The target is the head decoration protein: MAYLNPRVLDLGLNVLVTETTRLHYCSDEPTTYAQAVSLSLGSKASPTIGAPVDRTPSGRKVTVAAVANGAATGAGSITHYALVDATNSRLLATRETAAAKAVATGDTITSAAFDVGIPGAGGA

Our starting binder is a nanobody, numbered sequentially like the target: QLQLVESGGGLVQAGGSMRLSCAASGTSDLFLMGWHRQAPGKQRELVAKIAFGLTAVDDSVKGRFTISRDNTKNTVYLQMNSLKVEDTAVYYCAALLAGEIPLYYWGQGTQVTVSS

Computed backbone of the complex, before any changes:
Amino acid sequence: MAYLNPRVLDLGLNVLVTETTRLHYCSDEPTTYAQAVSLSLGSKASPTIGAPVDRTPSGRKVTVAAVANGAATGAGSITHYALVDATNSRLLATRETAAAKAVATGDTITSAAFDVGIPGAGGA
Amino acid sequence: QLQLVESGGGLVQAGGSMRLSCAASGTSDLFLMGWHRQAPGKQRELVAKIAFGLTAVDDSVKGRFTISRDNTKNTVYLQMNSLKVEDTAVYYCAALLAGEIPLYYWGQGTQVTVSS
Repeated sequence: MAYLNPRVLDLGLNVLVTETTRLHYCSDEPTTYAQAVSLSLGSKASPTIGAPVDRTPSGRKVTVAAVANGAATGAGSITHYALVDATNSRLLATRETAAAKAVATGDTITSAAFDVGIPGAGGA
Repeated sequence: QLQLVESGGGLVQAGGSMRLSCAASGTSDLFLMGWHRQAPGKQRELVAKIAFGLTAVDDSVKGRFTISRDNTKNTVYLQMNSLKVEDTAVYYCAALLAGEIPLYYWGQGTQVTVSS
């Protein structure tokens, strides 16, 4: 068994809360910042991300607020979210969408709230 | 009830400097503070944010603007250097409280006008 104080997890999650400058809606999972941009079908600047809270069953998480006004810059099928720090060209987190969503250039993109979590040290 | 009060705005020549302040009162549960701005005819956009020693700045102001926070006064500062005419906007203080709701609280705004 191992222990990590919530503060250790929360300071890590604070990178997402504080450093994220853009949410990209990607057609596949990016593994680099360059891919988050090249796979992007649209984006939302300055997404609102809440402070860390308890995650079930363990660890801590943050919630990215629902977006009503994202802007599509390409056409295709959105399958992943990517949170980035565009100022420092850093991919911070990705998450698969609940379902693929088709968009066309010029569409307004909406997305539901979603979580990003750190499950903690608990091994299982 | 959280209140955010901005100060320090005004008129400045291009190339000049200005420092904005925002004092928070009415709660101790602040997680993040920051600055957004809204230019005429544009949407409100992030300028900088700070929480627990981490900071971020928008790329358009990188190297020119610095955010800092005095936690003993619950006050956030925006030091703006090498100001450009395109920095002209109403600057709003923002705060995020601890909790599950990703909702910003806003100040009334302070006008910054950069003349050429």

Every structure and binding outcome we discuss comes from prediction, and none from measurement.

## Variant 1: A51Y+L96I

The starting design is our baseline. Its Ala51, in CDR2, makes a backbone hydrogen bond to target Asn14, and its Leu96, in CDR3, rests on target Gly50. If A51Y+L96I is introduced, the predicted verdict for binding is severe impairment. No reliable bound arrangement emerges. Tyrosine may crowd the target helix, or isoleucine may fit poorly against Gly50, but we cannot separate the two swaps.

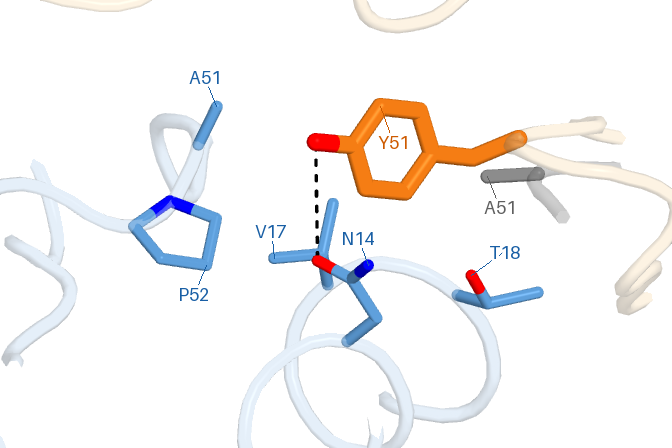
A51Y near target Asn14, Val17 and Thr18, with the old side chain gray, the new one orange and target residues blue. Each close-up shows one of several predicted models, with close polar atoms joined by dashes; the text counts only contacts that most of the models share.

## Variant 2: K49S+A56H

In CDR2, Lys49 hydrogen-bonds to the backbone of target Val17 and Thr20 and lies against Thr18, while binder Ala56 touches target Glu19. K49S+A56H is predicted to weaken binding greatly, and the nanobody cannot be placed with confidence. Serine is probably too short to reach those backbone oxygens, and the bulkier histidine may add trouble.

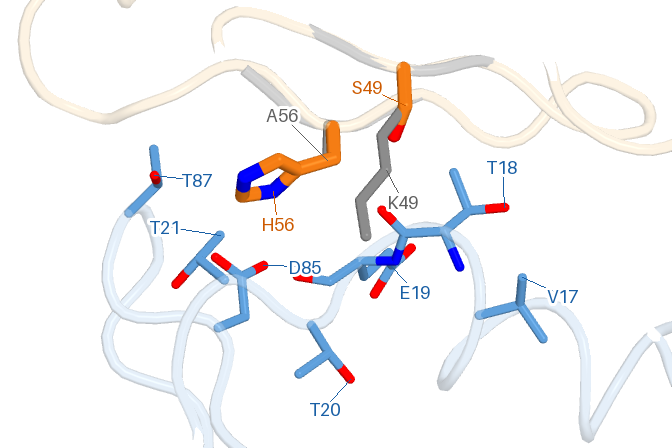
K49S+A56H laid onto the baseline's pose, near target Val17, Thr18, Glu19 and Thr20.

## Variant 3: K49L+E100D

Here the hydrogen-bonding Lys49 changes along with CDR3's Glu100, which leans on target Val53. In models of the complex, the K49L+E100D variant binds far less favorably than the baseline. We get no dependable contacts to inspect. Leucine's side chain cannot donate hydrogen bonds, a plausible cause, though the shorter aspartate could contribute.

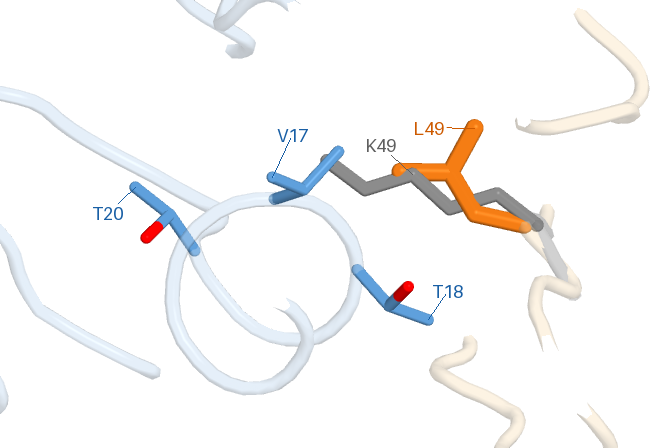
K49L overlaid on the baseline's pose, beside target Val17, Thr18 and Thr20.

## Variant 4: L96F

Now take binder Leu96 alone, where it meets Gly50 in a target loop. The L96F form is expected to grip the target much less tightly, and its placement becomes uncertain. Glycine has no side chain, so leucine lies directly against the target's backbone, where there may be little room for a rigid aromatic ring.

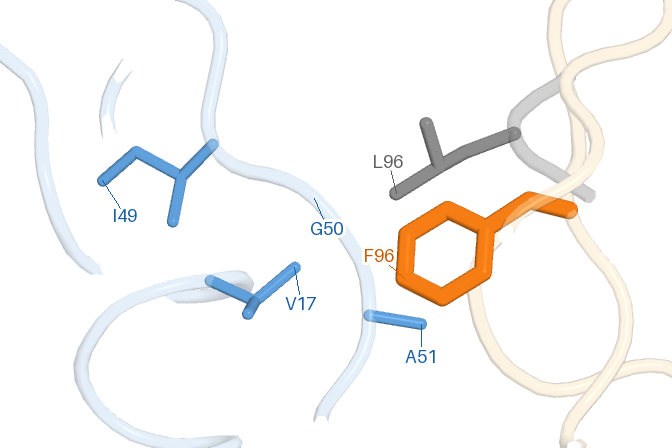
L96F with target Val17, Ile49, Gly50 and Ala51.

## Variant 5: E100R

This swap reverses the charge of binder Glu100, the residue against target Val53. If E100R is introduced, the computed verdict is impairment. Arginine gives up the Val53 contact and only grazes target Ala51. The lost packing may be the cost, although the charge could matter too.

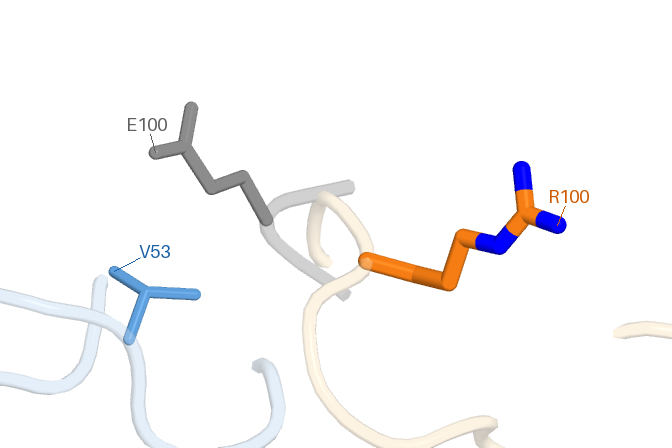
E100R beside target Val53.

## Variant 6: K49L+A98Q

We return to binder Lys49 and its bonds to the target backbone, now paired with CDR3's Ala98, which just brushes target Ala51. K49L+A98Q sharply weakens predicted binding, leaving no trustworthy complex. Leucine at 49 has now fared badly with two different partners, which casts suspicion on losing the lysine without isolating it.

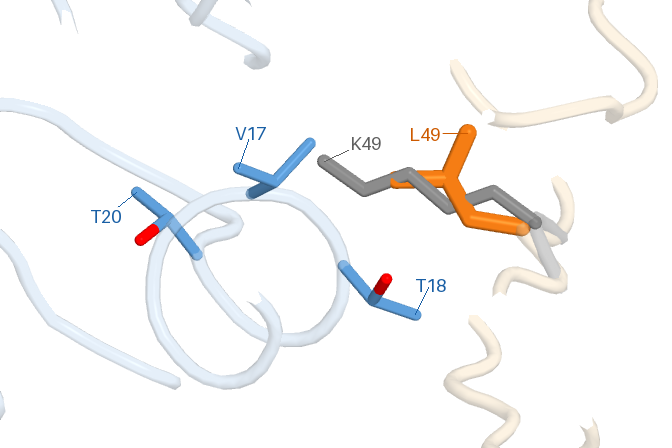
K49L placed on the baseline's pose, with target Val17, Thr18 and Thr20.

## Variant 7: V57Y

Binder Val57, in CDR2, uses its backbone to hydrogen-bond to target Thr87. In the modelled complex, the V57Y variant binds about as favorably as the baseline. Tyrosine only skims Thr87, and the binder's framework Lys62 loses its hydrogen bond to that residue's backbone. These bonds apparently count for little. The swap is not kept, so the starting design remains our baseline.

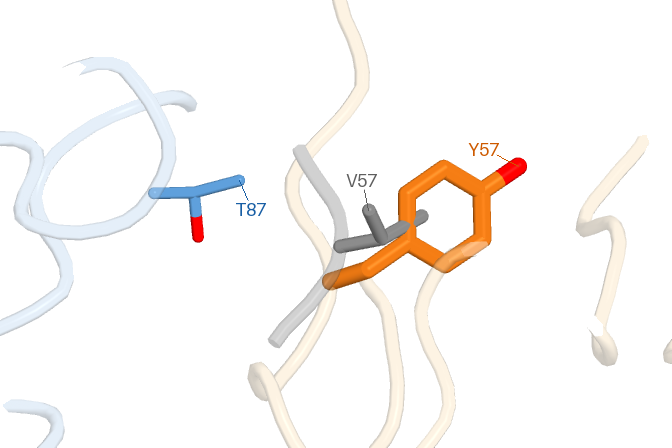
V57Y next to target Thr87.

## Variant 8: L30I

Leu30, in CDR1, has no lasting contact with the target. The L30I form is predicted to grip more tightly, and it becomes the baseline. Isoleucine makes no lasting contact either, while binder Ala56 stops packing on target Glu19 and binder Lys62 loses its bond to target Thr87. The contacts do not explain this gain.

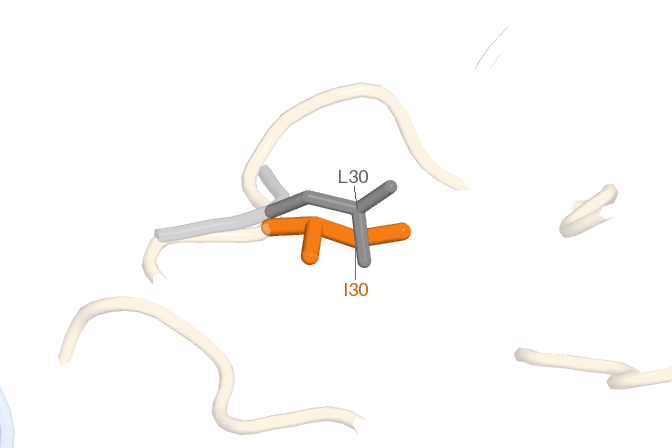
L30I, with no target residue close enough to be drawn.

## Variant 9: K49Y

Next, binder Lys49 changes by itself, at its site against target Val17, Thr18 and Thr20. If K49Y is introduced, the predicted verdict is a large impairment, with no convincing way to seat the nanobody. This time the loss belongs to position 49. Together with serine and leucine, tyrosine suggests that the site needs a slender, flexible chain whose positive tip reaches backbone oxygens at the end of the target helix.

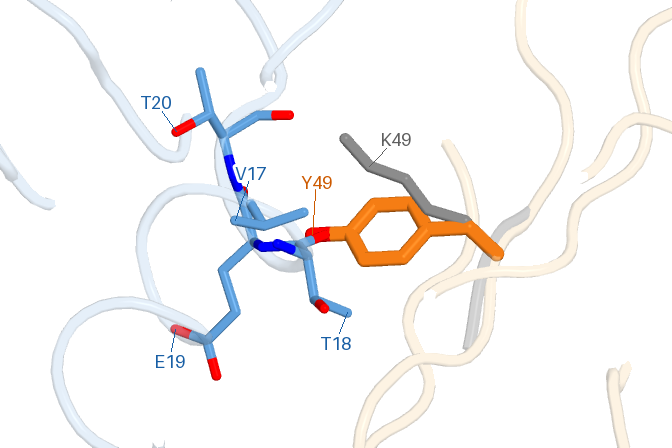
K49Y superimposed on the baseline's pose, near target Val17, Thr18, Glu19 and Thr20.

## Variant 10: I101G+L103E

In CDR3, Ile101 has no consistent target contact, and Leu103 lightly touches target Thr48. I101G+L103E strengthens predicted binding, so both swaps join L30I in the baseline.

Gly101 grazes target Gly50, and Glu103 still only brushes Thr48. Elsewhere, binder Phe52 gains packing on target Leu11 and binder Pro102 on target Thr63, while binder Glu100 stops packing on target Val53. Glycine may let the loop resettle, and glutamate may suit a fairly exposed spot, but neither can take sole credit.

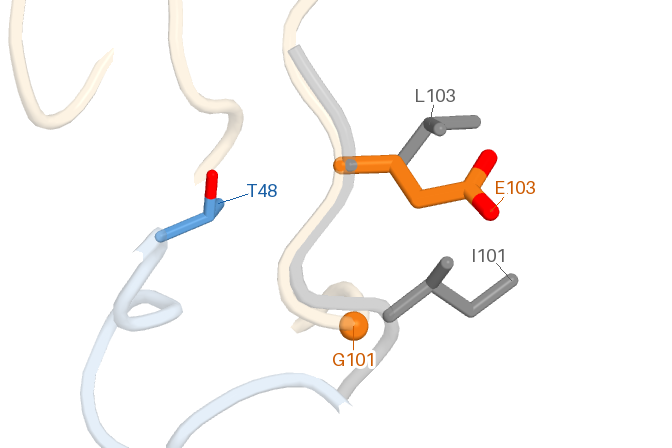
I101G+L103E with target Thr48.

## Variant 11: F52L+G101P

CDR2's Phe52 now sits on target Leu11, and binder Gly101 scarcely reaches target Gly50. In models of the complex, the F52L+G101P variant binds more favorably than the baseline, and we carry both swaps forward.

Leu52 packs against both Leu11 and Asn14 of the target, while Pro101 makes no steady contact. Binder Leu54, Ala56 and Asp59 gain packing on target Glu19, Thr18 and Thr87, respectively. In exchange, binder Leu32 and Leu46 lose their packing on target Thr18 and Ser46, and Lys49 loses its bond to target Thr20. Leucine may fit the helix more snugly, or proline may stiffen CDR3 in a useful shape, or both.

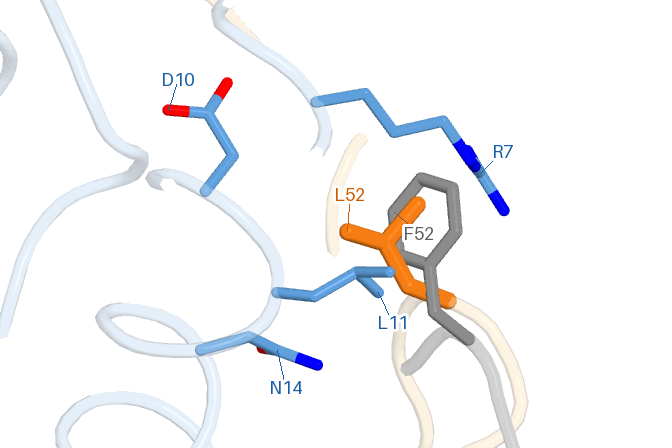
F52L among target Arg7, Asp10, Leu11 and Asn14.

## Variant 12: L32V+L96K

CDR1's Leu32 lightly touches target Val17 and Thr18, and binder Leu96 covers target Gly50 and Ala51. The L32V+L96K form is expected to grip far less tightly, and no credible complex appears. Burying a charge against that small, uncharged patch is probably costly, though valine may share the blame.

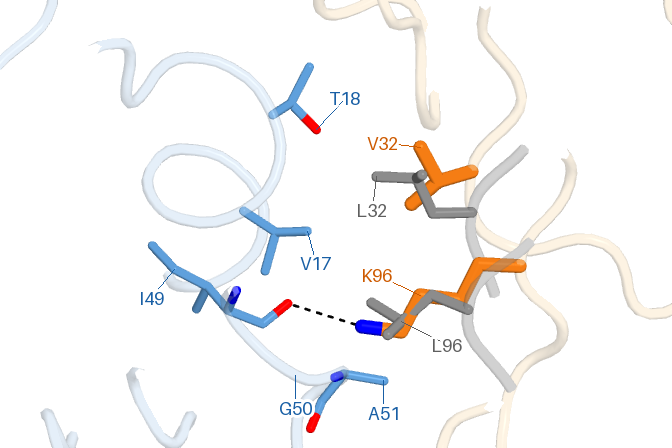
L32V+L96K near target Val17, Thr18, Gly50 and Ala51.

## Variant 13: F31Y+G99S

Phe31, in CDR1, bridges the target's helix at Asn14 and Val17 and its loop at Ala51 and Pro52. CDR3's Gly99 skims target Ala51 and Val53. If F31Y+G99S is introduced, the computed verdict is severe impairment.

Tyrosine hydrogen-bonds to Asn14 and keeps the other three contacts, Ser99 has no steady partner, and binder Pro102 adds packing on target Gly50. These contacts hardly account for the loss. Stripping water from the tyrosine hydroxyl may be costly, or CDR3 may need glycine's flexibility.

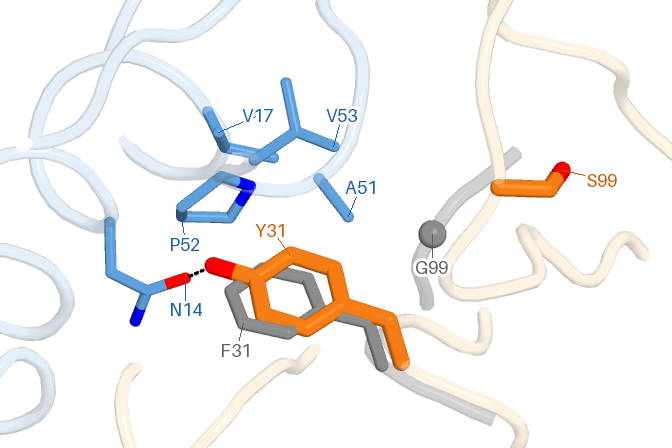
F31Y+G99S with target Asn14, Val17, Ala51, Pro52 and Val53.

## Variant 14: F31S+T55I

The bridging Phe31 now changes with CDR2's Thr55, which has only a glancing contact with target Thr18. F31S+T55I is predicted to weaken binding drastically, leaving the nanobody's position unresolved. Removing the ring likely opens a gap between the target's helix and loop, although the isoleucine's share is unknown.

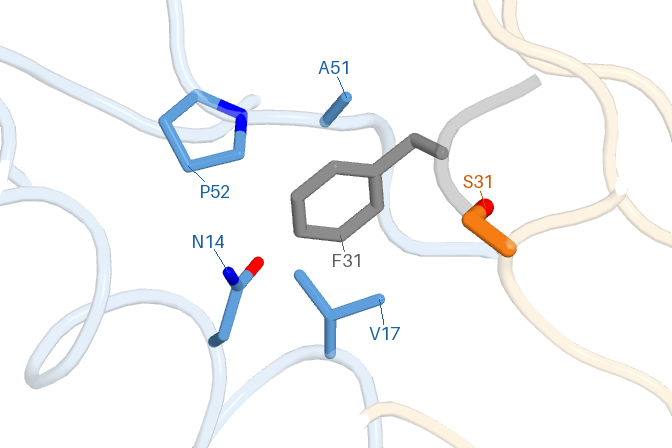
F31S facing target Asn14, Val17, Ala51 and Pro52.

## Variant 15: L96M+P102M

Back in CDR3, Leu96 lies on target Gly50 and Ala51, and Pro102 nestles against target Ile49, Thr63 and Ala65. In the modelled complex, the L96M+P102M variant binds much less favorably than the baseline. Met96 keeps both partners, but Met102 loses Ile49. Hydrophobic character alone seems insufficient: the flexible methionines may miss proline's rigidity, leucine's branched shape, or both.

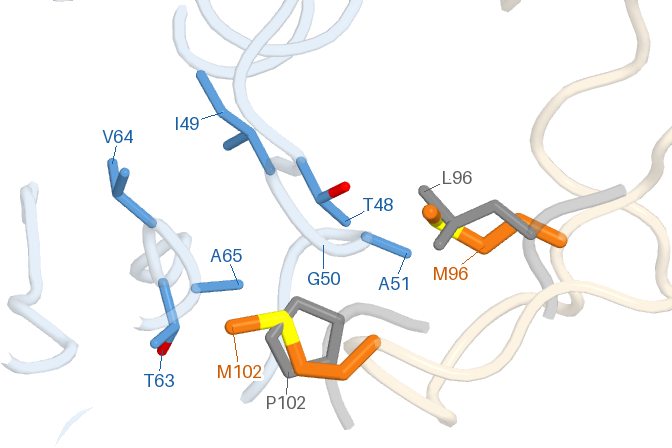
L96M+P102M beside target Ile49, Gly50, Ala51, Thr63 and Ala65.

## Variant 16: F31Y+V57Y

Consider binder Phe31 again, between the target's helix and loop, together with binder Val57, which now only brushes target Thr87. The F31Y+V57Y form is predicted to grip less tightly. Tyr31 again bonds to target Asn14 and keeps its other packing, while Tyr57 stays marginal. Because V57Y was neutral on an earlier baseline, F31Y is the likelier cause. A new hydrogen bond need not repay the cost of burying a polar group.

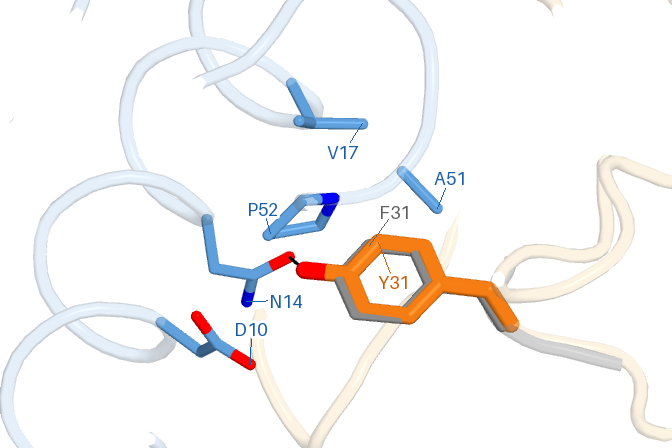
F31Y near target Asn14, Val17, Ala51 and Pro52.

## Variant 17: K49V+P102R

Binder Lys49 bonds to the backbone of target Val17 and rests on Thr18, while binder Pro102 meets target Ile49, Thr63 and Ala65. If K49V+P102R is introduced, the predicted verdict is a large impairment, and no reliable complex remains. Valine cannot supply lysine's hydrogen bond, and arginine brings bulk and charge to a mostly nonpolar patch, so either could be responsible.

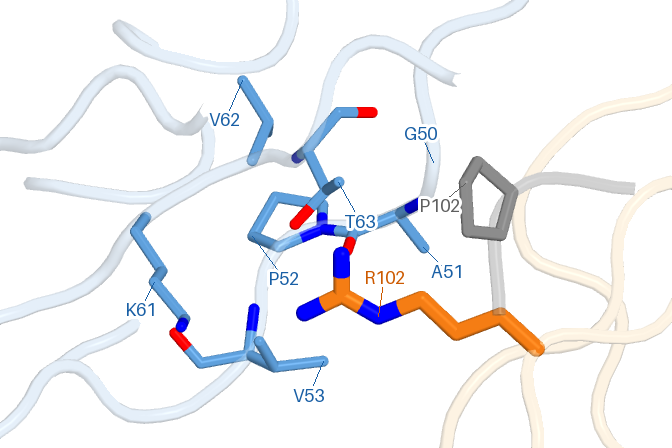
P102R laid onto the baseline's pose, near target Gly50, Ala51, Pro52 and Thr63.

## What this target wants

The best design carries L30I+F52L+I101P+L103E. It is predicted to bind far better than the start, with a confidently modelled interface.

Here is its sequence: QLQLVESGGGLVQAGGSMRLSCAASGTSDIFLMGWHRQAPGKQRELVAKIALGLTAVDDSVKGRFTISRDNTKNTVYLQMNSLKVEDTAVYYCAALLAGEPPEYYWGQGTQVTVSS

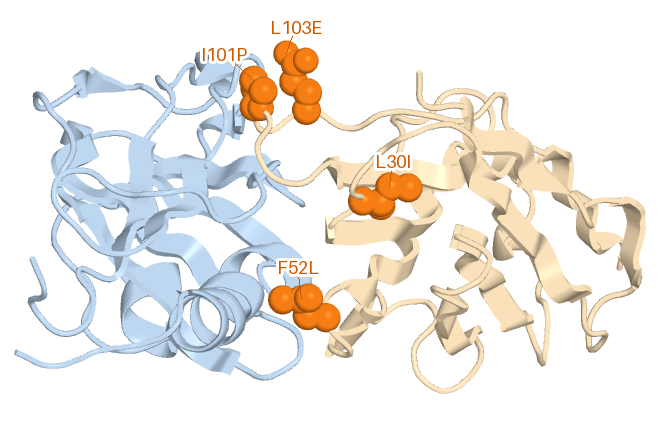
The whole final complex, with the target pale blue, the binder pale orange and side chains that differ from the start as orange spheres.

Along the target helix, the predictions favor a binder with lysine at 49, long enough to donate a hydrogen bond to the backbone of target Val17. They favor phenylalanine at 31, a nonpolar ring spanning that helix and the neighboring loop. Around these, the best design keeps a small Ala51, whose backbone bonds to target Asn14, and covers the helix with the aliphatic Leu52, Leu54 and Ala56.

In CDR3, the predictions favor closely fitting nonpolar shapes: Leu96 on target Gly50 and Ala51, and Pro102 on target Ile49, Thr63 and Ala65. Binder Tyr104 adds packing on target Thr48. The framework's Asp59 and Lys62 meet target Thr87, the aspartate with a hydrogen bond. Positions with little direct contact deserve attention too: isoleucine is favored at binder position 30, and Pro101 and Glu103 each arrive as part of a favorable pair.

As for what to avoid, every variant that replaces the binder's Lys49, Phe31, Leu96 or Pro102 is predicted to bind worse, although only 49 and 96 are tested alone. The predictions also disfavor arginine at 100. On this evidence, keep those four anchors, be wary of adding bulk or polarity to the nonpolar ones, and vary the loop residues around them.